Biochemist: Our target is the beta sliding clamp of Enterobacterales, the ring that holds DNA polymerase on DNA.

The target sequence, which may cover just one domain, is: MPKNPDKTLEAGCDLLKQAFARAAILSNEKFRGVRLYVSQNQLKITANNPEQEEAEEILDVSYDGTEMEIGFNVSYVLDVLNALKCEDVRLLLTDSVSSVQIEDGASQAAAYVVMPMRL

The starting minibinder, 93 residues long, is: SENEPEVIRSLKKYLKDVRDVKVKRLVLIMPIEELPTEEDVRRAVEENRDEIERILRRFAERNGFDADKYKVIVKVADNGESIEVYVIFEPEN

Co-folded model of the target and the binder:
Amino acid sequence: MPKNPDKTLEAGCDLLKQAFARAAILSNEKFRGVRLYVSQNQLKITANNPEQEEAEEILDVSYDGTEMEIGFNVSYVLDVLNALKCEDVRLLLTDSVSSVQIEDGASQAAAYVVMPMRL
Amino acid sequence: SENEPEVIRSLKKYLKDVRDVKVKRLVLIMPIEELPTEEDVRRAVEENRDEIERILRRFAERNGFDADKYKVIVKVADNGESIEVYVIFEPEN
């Protein structure tokens, strides 16, 4: 029987956007990666730069799947969140090497697909 | 050819995992790593436009969309770190 094929995270779009924007400040022109750590009802976002400064954002989210880690280019995620213009966002996760589908939490207007970044 | 352009390989890879057919509009954000300039990427997109459209229309048919009622928009952007191809599949208005 399939297990955890649908790892679904739901969060406030503006809060998530602000957290990624703060993480992006530490990423520089060459190190655009952020790490997402999802656990029960929690999302942790981390970034650092070559000068070894670190940012960590912890958000309350809706998530009841298994724990996982996945890396992204922060600019791609921000582009998606800015384009969605929604109150709540849904992330459909599979594993650390699969694409992530990002949608408006309240409508079926659009979906965006972003591939993970190896960090 | 046996050695497919990156834009085609990436498109197939992105579409492989898309399984939810309830959205009206699909956007793929595809970094292009094998070509050095925005102009090179735009040329690759234009040279492969027919194949890109064919792939997306076949995807639409497999997922129960009426392919004749959808359009494909391809945009190339440079975000300062990489060149990206945005492939947008949305209804004709």
């Amino acid at each position: 029987m399939p297990k955890n094929p649908d790892k679904t995270l739901e969060a406030g779009c503006d809060l998530l956007k602000q957290a990624f924007a703060r993480a992006a400040i530490l990423s520089n022109e060459k190190f655009r990666g952020v790490r997402l750590y999802v656990s029960q009802n929690q999302l942790k976002i981390t970034a650092n730069n070559p000068e070894q400064e670190e940012a960590e954002e912890i958000l309350d989210v809706s998530y009841d799947g298994t724990e996982m880690e996945i890396g992204f280019n922060v600019s791609y995620v921000l582009d998606v969140l800015n384009a969605l213009k929604c109150e709540d966002v849904r992330l459909l996760l599979t594993d650390s090497v699969s694409s992530v589908q990002i949608e408006d939490g309240a409508s079926q207007a659009a979906a965006y697909v972003v591939m993970p970044m190896r960090l | 050819s046996e050695n497919e352009p990156e834009v085609i390989r990436s498109l197939k890879k992105y579409l492989k995992d898309v399984r939810d057919v309830k959205v009206k509009r699909l956007v793929l954000i595809m970094p292009i790593e094998e070509l050095p300039t925005e102009e090179d990427v735009r040329r690759a997109v234009e040279e492969n436009r027919d194949e890109i459209e064919r792939i997306l229309r076949r995807f639409a048919e497999r997922n129960g969309f009426d392919a004749d009622k959808y359009k494909v928009i391809v945009k190339v952007a440079d975000n300062g770190e990489s060149i990206e191809v945005y492939v947008i599949f949305e209804p004709e208005n």

Where does it sit?

Structural biologist: Its first strand pairs with the target's backbone from A109 to V113. Its first helix lies against target V113 and M115, while the first and third strands meet Y76 on a target helix. These structures and every change in binding are computed predictions, unconfirmed by measurement.

Biochemist: What does the binder mutation E84A do?

Structural biologist: Predicted binding is greatly improved, making this the running best. Both side chains rest against target Y76 from the third strand. Elsewhere, binder D17 gains contact with target S98, and binder E81 hydrogen-bonds to target S75. Alanine may help by removing a negative charge near target D79.

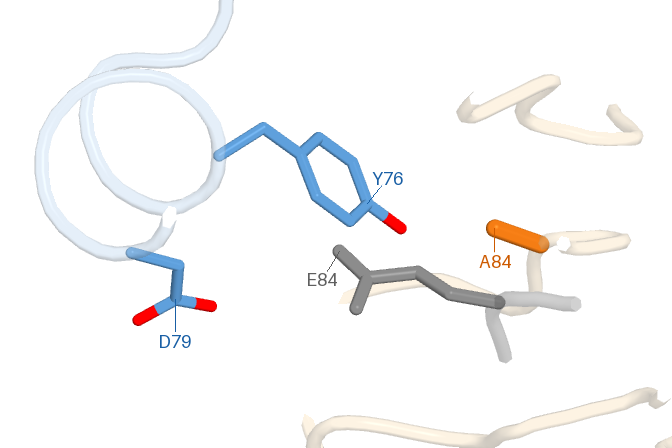
Binder E84A beside target Y76 and D79, with the old side chain gray, the new one orange and target residues blue. In every panel, a dashed line is a polar contact in that particular model; the text counts only contacts that most of the models share.

Biochemist: With A84 kept, what about K22I and R25G together?

Structural biologist: The pair comes out far behind in the prediction, with no reliable bound structure. Binder K22, in a loop, only grazes target Q108, but R25 pairs with the backbone of target A109 and A111 and hydrogen-bonds to Y112. Glycine may loosen that strand, though the two mutations cannot be judged separately.

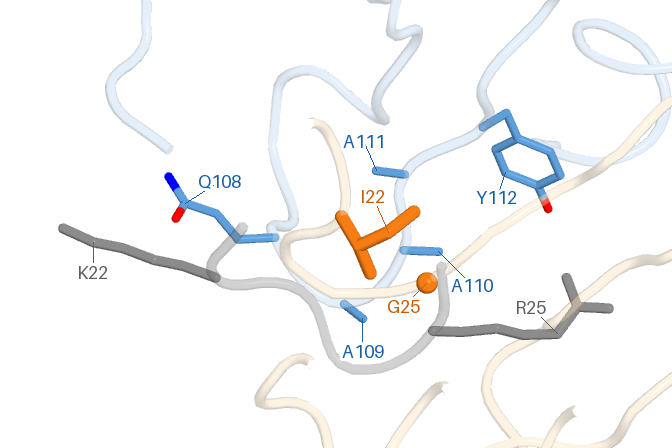
Binder K22I and R25G with target Q108 through Y112.

Biochemist: How do S82F and A84Y fare?

Structural biologist: They are predicted to impair binding severely. Loop residue 82 trades its hydrogen bond to target Y76 for packing, while binder Y84 only skims Y76 and D79 on the target. Binder I29 also loses contact with Y76. Together, the new rings may crowd this patch.

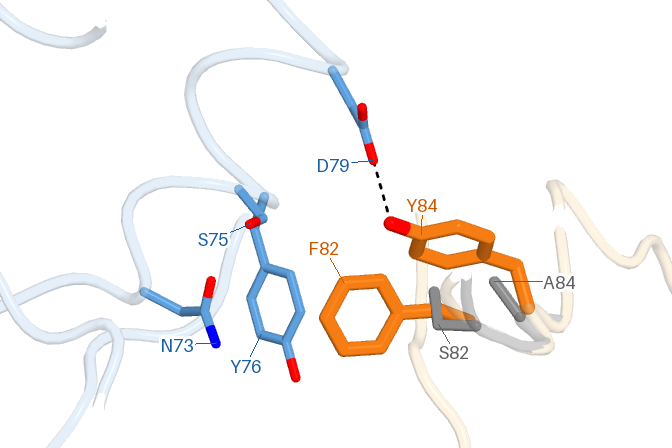
Binder S82F and A84Y near target N73, S75, Y76 and D79, with the old binder laid onto the new pose.

Biochemist: And L26P with V27M, in the first strand?

Structural biologist: That variant is far less likely to bind, by the model, and cannot be placed with confidence. In the running best, L26 touches target A111, and V27 pairs with the backbone of target A111 and V113. Proline lacks an amide hydrogen and tends to distort strands, but methionine could also contribute.

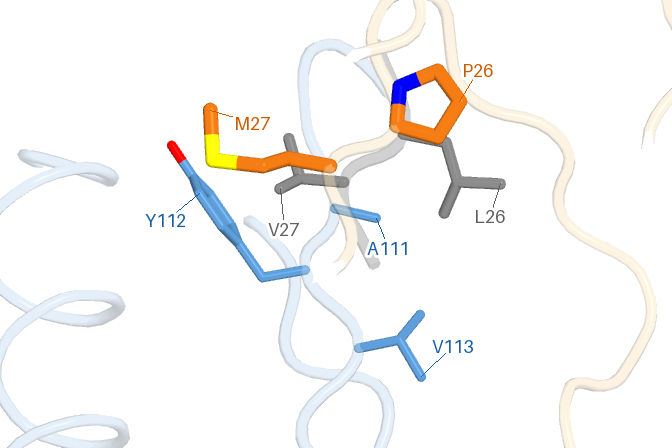
Binder L26P and V27M with target A111, Y112 and V113.

Biochemist: What happens with R19V?

Structural biologist: Predicted binding is essentially unchanged, so R19 stays. This loop position swaps contact with target L92 for target K3 and keeps its hydrogen bond to target Q101. That bond uses the binder's backbone, which may explain why either side chain serves.

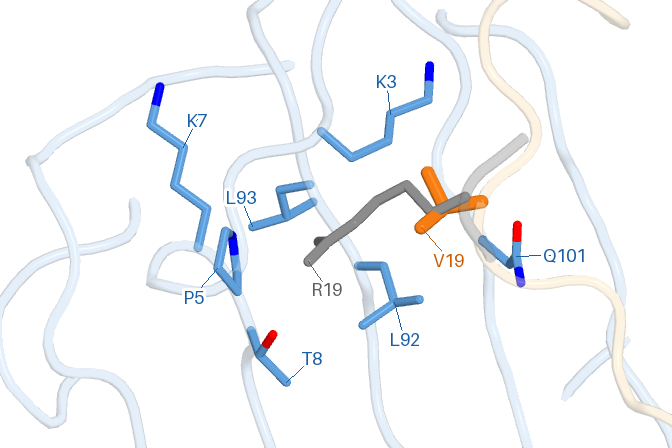
Binder R19V among target residues including K3, L92, L93 and Q101.

Biochemist: What about Y86N, on the third strand?

Structural biologist: It is predicted to bind more weakly. The tyrosine lightly brushes target Y76, and asparagine makes no lasting contact with the target. So small a difference in contacts does not really explain the result.

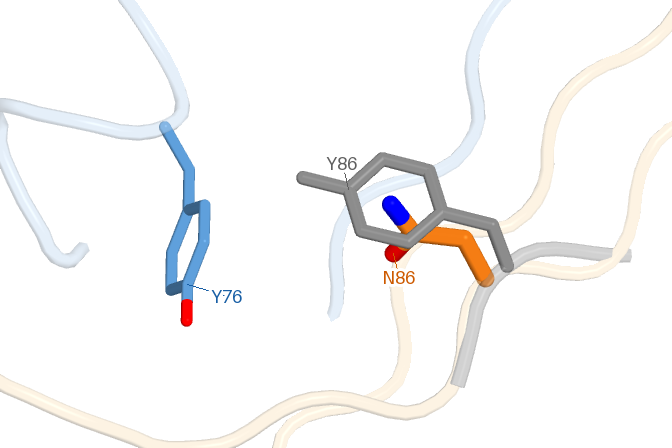
Binder Y86N beside target Y76.

Biochemist: What does V27L do?

Structural biologist: Predicted binding is sharply reduced. Leucine keeps the backbone pairing with target A111 and V113 and the contact with Y112, and binder K24 even gains a backbone bond to target A109. The contacts leave the loss unexplained. Valine branches at its beta carbon, which favors strands, so its shape may suit this position better.

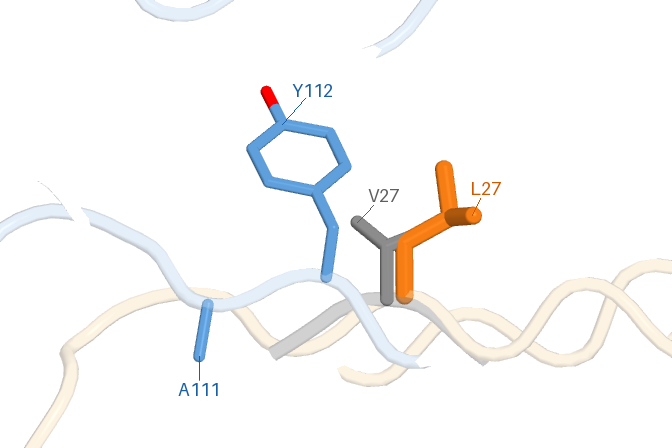
Binder V27L with target A111 and Y112.

Biochemist: Further along that strand, how does I29Q do?

Structural biologist: It comes out behind in the prediction. Glutamine still pairs with target V113 and touches target Y76, adding a hydrogen bond to the backbone of Y76. However, binder E81 loses its salt bridge with target R32, and binder D17 loses contact with target S98. The new bond may not repay the cost of partly burying a polar amide.

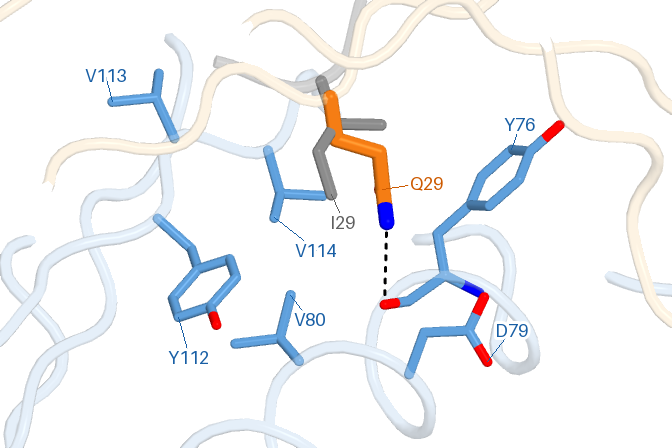
Binder I29Q among target residues including Y76, V80, V113 and V114.

Biochemist: Suppose the step is L26N alone?

Structural biologist: By the model, binding becomes much less likely, and no dependable pose emerges. Leucine lies against target A111 within the paired strand. Asparagine is polar and a poorer strand former, so it may weaken both that packing and the strand itself.

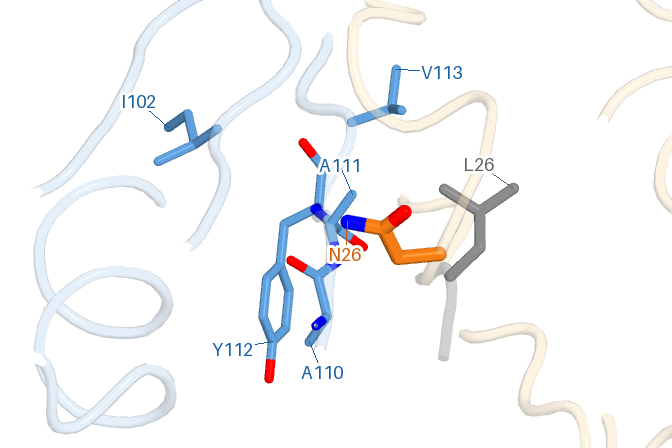
Binder L26N laid onto the earlier design's pose, near target I102 and A110 through V113.

Biochemist: What about combining R25Q and V27D?

Structural biologist: The variant is predicted to bind far more weakly. Both positions keep their backbone pairing, and binder Y14 and K24 gain bonds to the target's backbone. But Q25 lacks arginine's contact with target A110 and its hydrogen bond to target Y112, while D27 puts a charge against Y112. Burying that charge is a plausible cost, though neither mutation is isolated.

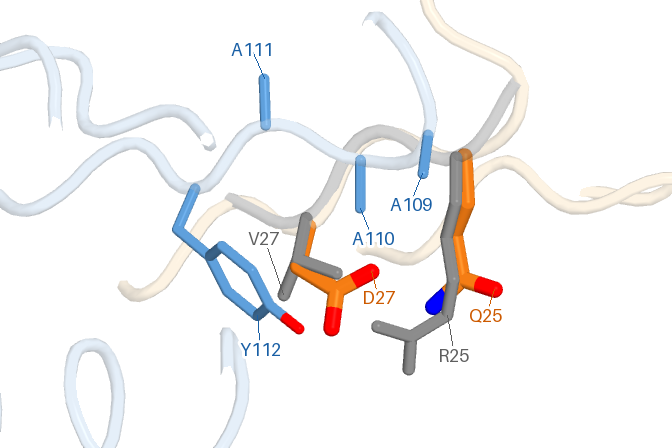
Binder R25Q and V27D with target A109 through Y112.

Biochemist: And P31D, at the far end of the strand?

Structural biologist: Predicted binding is reduced. Like proline, aspartate leans on target Y76, and it adds a hydrogen bond there, while binder I29 gains a backbone bond to target M115. These gains do not account for the outcome. Perhaps proline's rigid, nonpolar ring is the better partner for tyrosine.

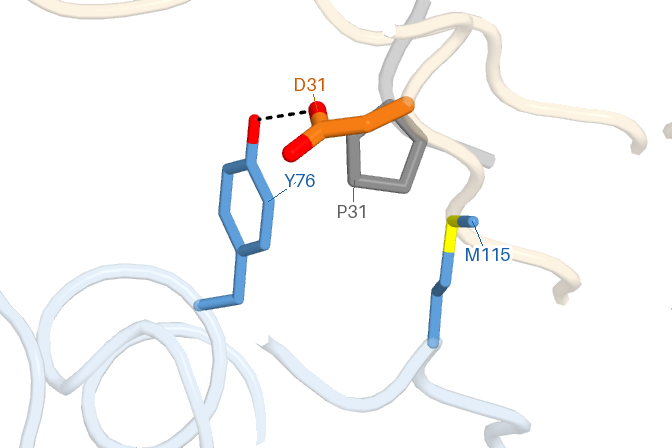
Binder P31D with target Y76 and M115.

Biochemist: The running best still carries only E84A. What do S10N and V23G do to it?

Structural biologist: They come out far ahead in the prediction, and both are kept. In the first helix, N10 settles against target M115, which serine hardly reaches. In the loop, G23 gives up valine's contacts with target A110 and A111 and only grazes Q108. Binder K24 exchanges its backbone pairing with target Q108 for another hydrogen bond to that residue, and gains a salt bridge with target E103. Binder R25 loses its bond to target Y112, and binder D17 its contact with target S98. Glycine may let the loop reposition K24, but the credit belongs to the pair.

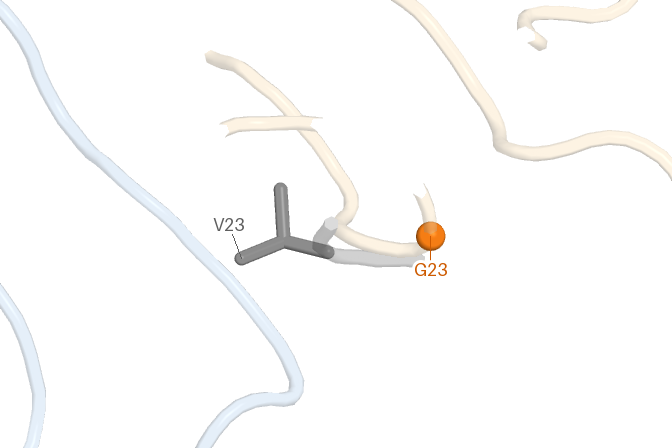
Binder V23G, with the old binder laid onto the new pose and no target residue near enough to draw.

Biochemist: From there, what does D20S do?

Structural biologist: It is predicted to impair binding greatly. Neither side chain holds a consistent target contact from this loop. The differences lie elsewhere: binder D17 abandons its hydrogen bonds and packing with target S99 for S98, and binder R25 regains its bond to target Y112. The shift at D17 might be the cost, but that link is indirect.

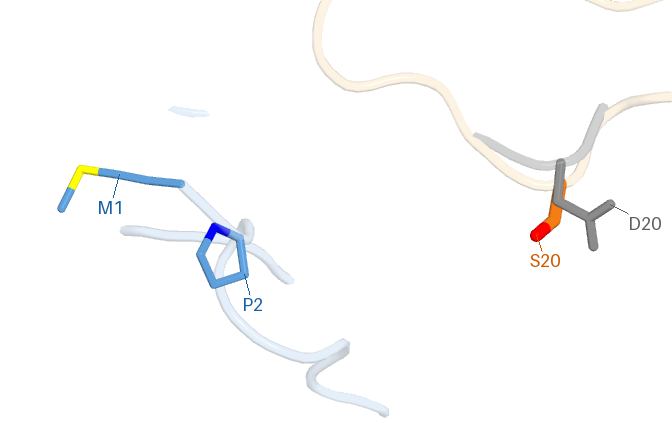
Binder D20S with target M1 and P2.

Biochemist: And D20A at the same position?

Structural biologist: That comes out about level in the prediction, so D20 stays. Alanine likewise has no persistent target contact. The aspartate's charge therefore seems dispensable, and its removal alone cannot explain the serine result.

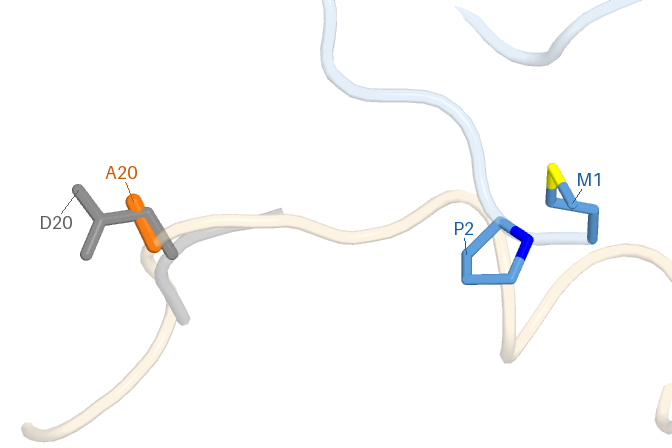
Binder D20A with target M1 and P2.

Biochemist: In the first helix, how does Y14I fare?

Structural biologist: Predicted binding is improved, and I14 joins the running best. Tyrosine touches target V114 and M115 and hydrogen-bonds to the backbone of M115. Isoleucine drops that bond and nestles against target V113 and M115. Binder D17 also regains target S98, and binder A77 meets target Y76. A compact aliphatic side chain may fit this nonpolar patch more closely.

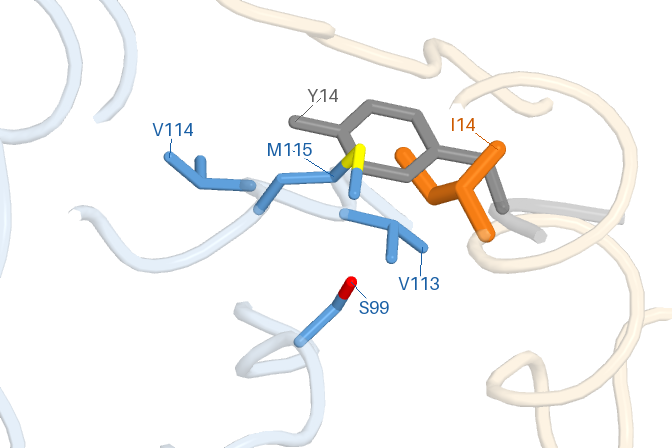
Binder Y14I with target S99, V113, V114 and M115.

Biochemist: What about K24R?

Structural biologist: Predicted binding is about the same, and K24 remains. Arginine preserves the salt bridge with target E103 and bonds to the backbone of target Q108 and A110. Binder R19 gains a bond to target T94 and binder E81 touches target K30, while binder V18 loses target V113. Either positive side chain appears adequate in this loop.

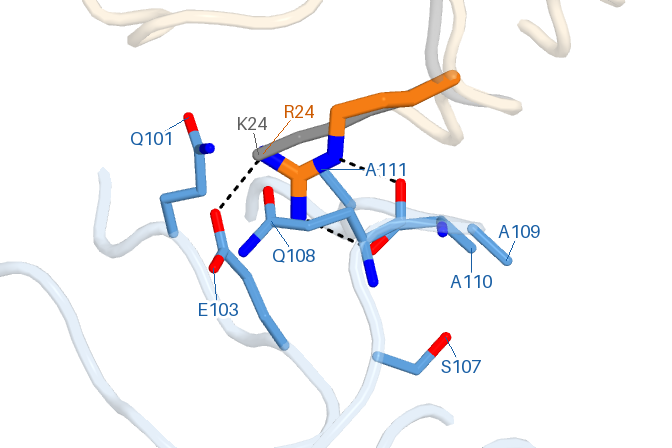
Binder K24R among target residues including E103, Q108 and A110.

Biochemist: And N10W together with I14F?

Structural biologist: That design is predicted to bind more weakly, so neither is kept. W10 still touches target M115, and F14 adds target S99 and V114 to isoleucine's contacts, but binder K13 loses its hold on M115. The larger rings may alter how the helix sits, though either could be responsible.

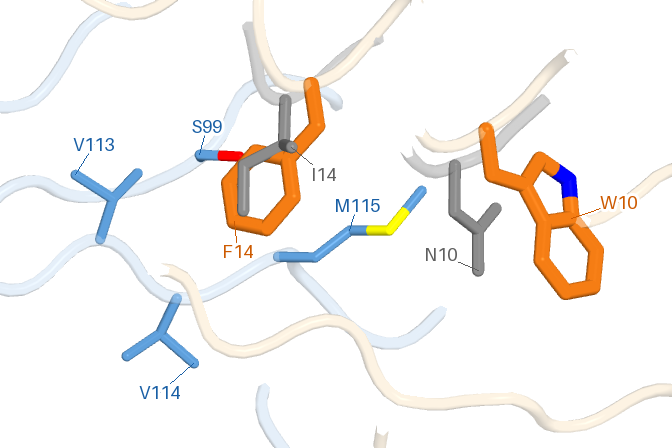
Binder N10W and I14F with target S99, V113, V114 and M115.

Biochemist: Which design is best overall?

Structural biologist: The one carrying S10N, Y14I, V23G and E84A. It is predicted to bind far more tightly than the start, and its interface is modelled with confidence.

Its sequence is: SENEPEVIRNLKKILKDVRDVKGKRLVLIMPIEELPTEEDVRRAVEENRDEIERILRRFAERNGFDADKYKVIVKVADNGESIAVYVIFEPEN

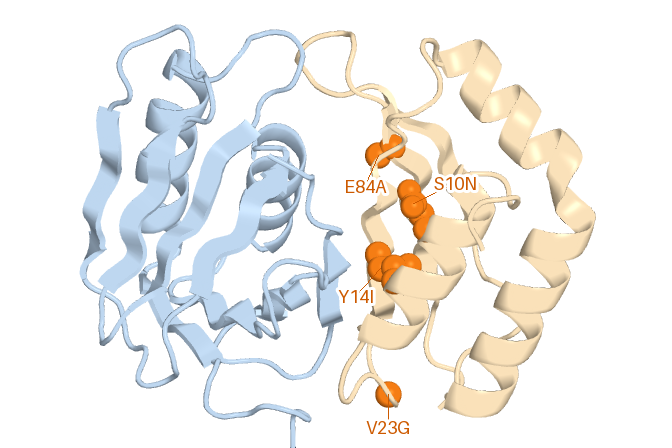
The whole final complex, with the target pale blue, the binder pale orange and side chains that differ from the start as orange spheres.

Biochemist: So what does this target want from a binder?

Structural biologist: The predictions favor a strand that pairs with target A109, A111, V113 and M115, carrying R25 and the nonpolar L26, V27, I29 and P31. On the binder's helix, they favor a compact hydrophobic residue at 14 against target V113 and M115, with D17 bonded to target S99. N10 and G23 are favored as a pair, along with lysine or arginine at 24 facing target E103 and a small, uncharged residue at 84 against target Y76. Binder Y86, which hydrogen-bonds to target D79 in the final design, is preferred over asparagine.

They disfavor the polar replacements at binder positions 26, 29 and 31, even the modest change to leucine at 27, and serine at 20, although alanine is tolerated there. Combinations that put glycine at 25 or proline at 26 also fall behind, as do paired aromatic rings at 82 and 84 or at 10 and 14. Along the paired strand, the predictions favor keeping well-fitting nonpolar side chains over trading them for extra hydrogen bonds.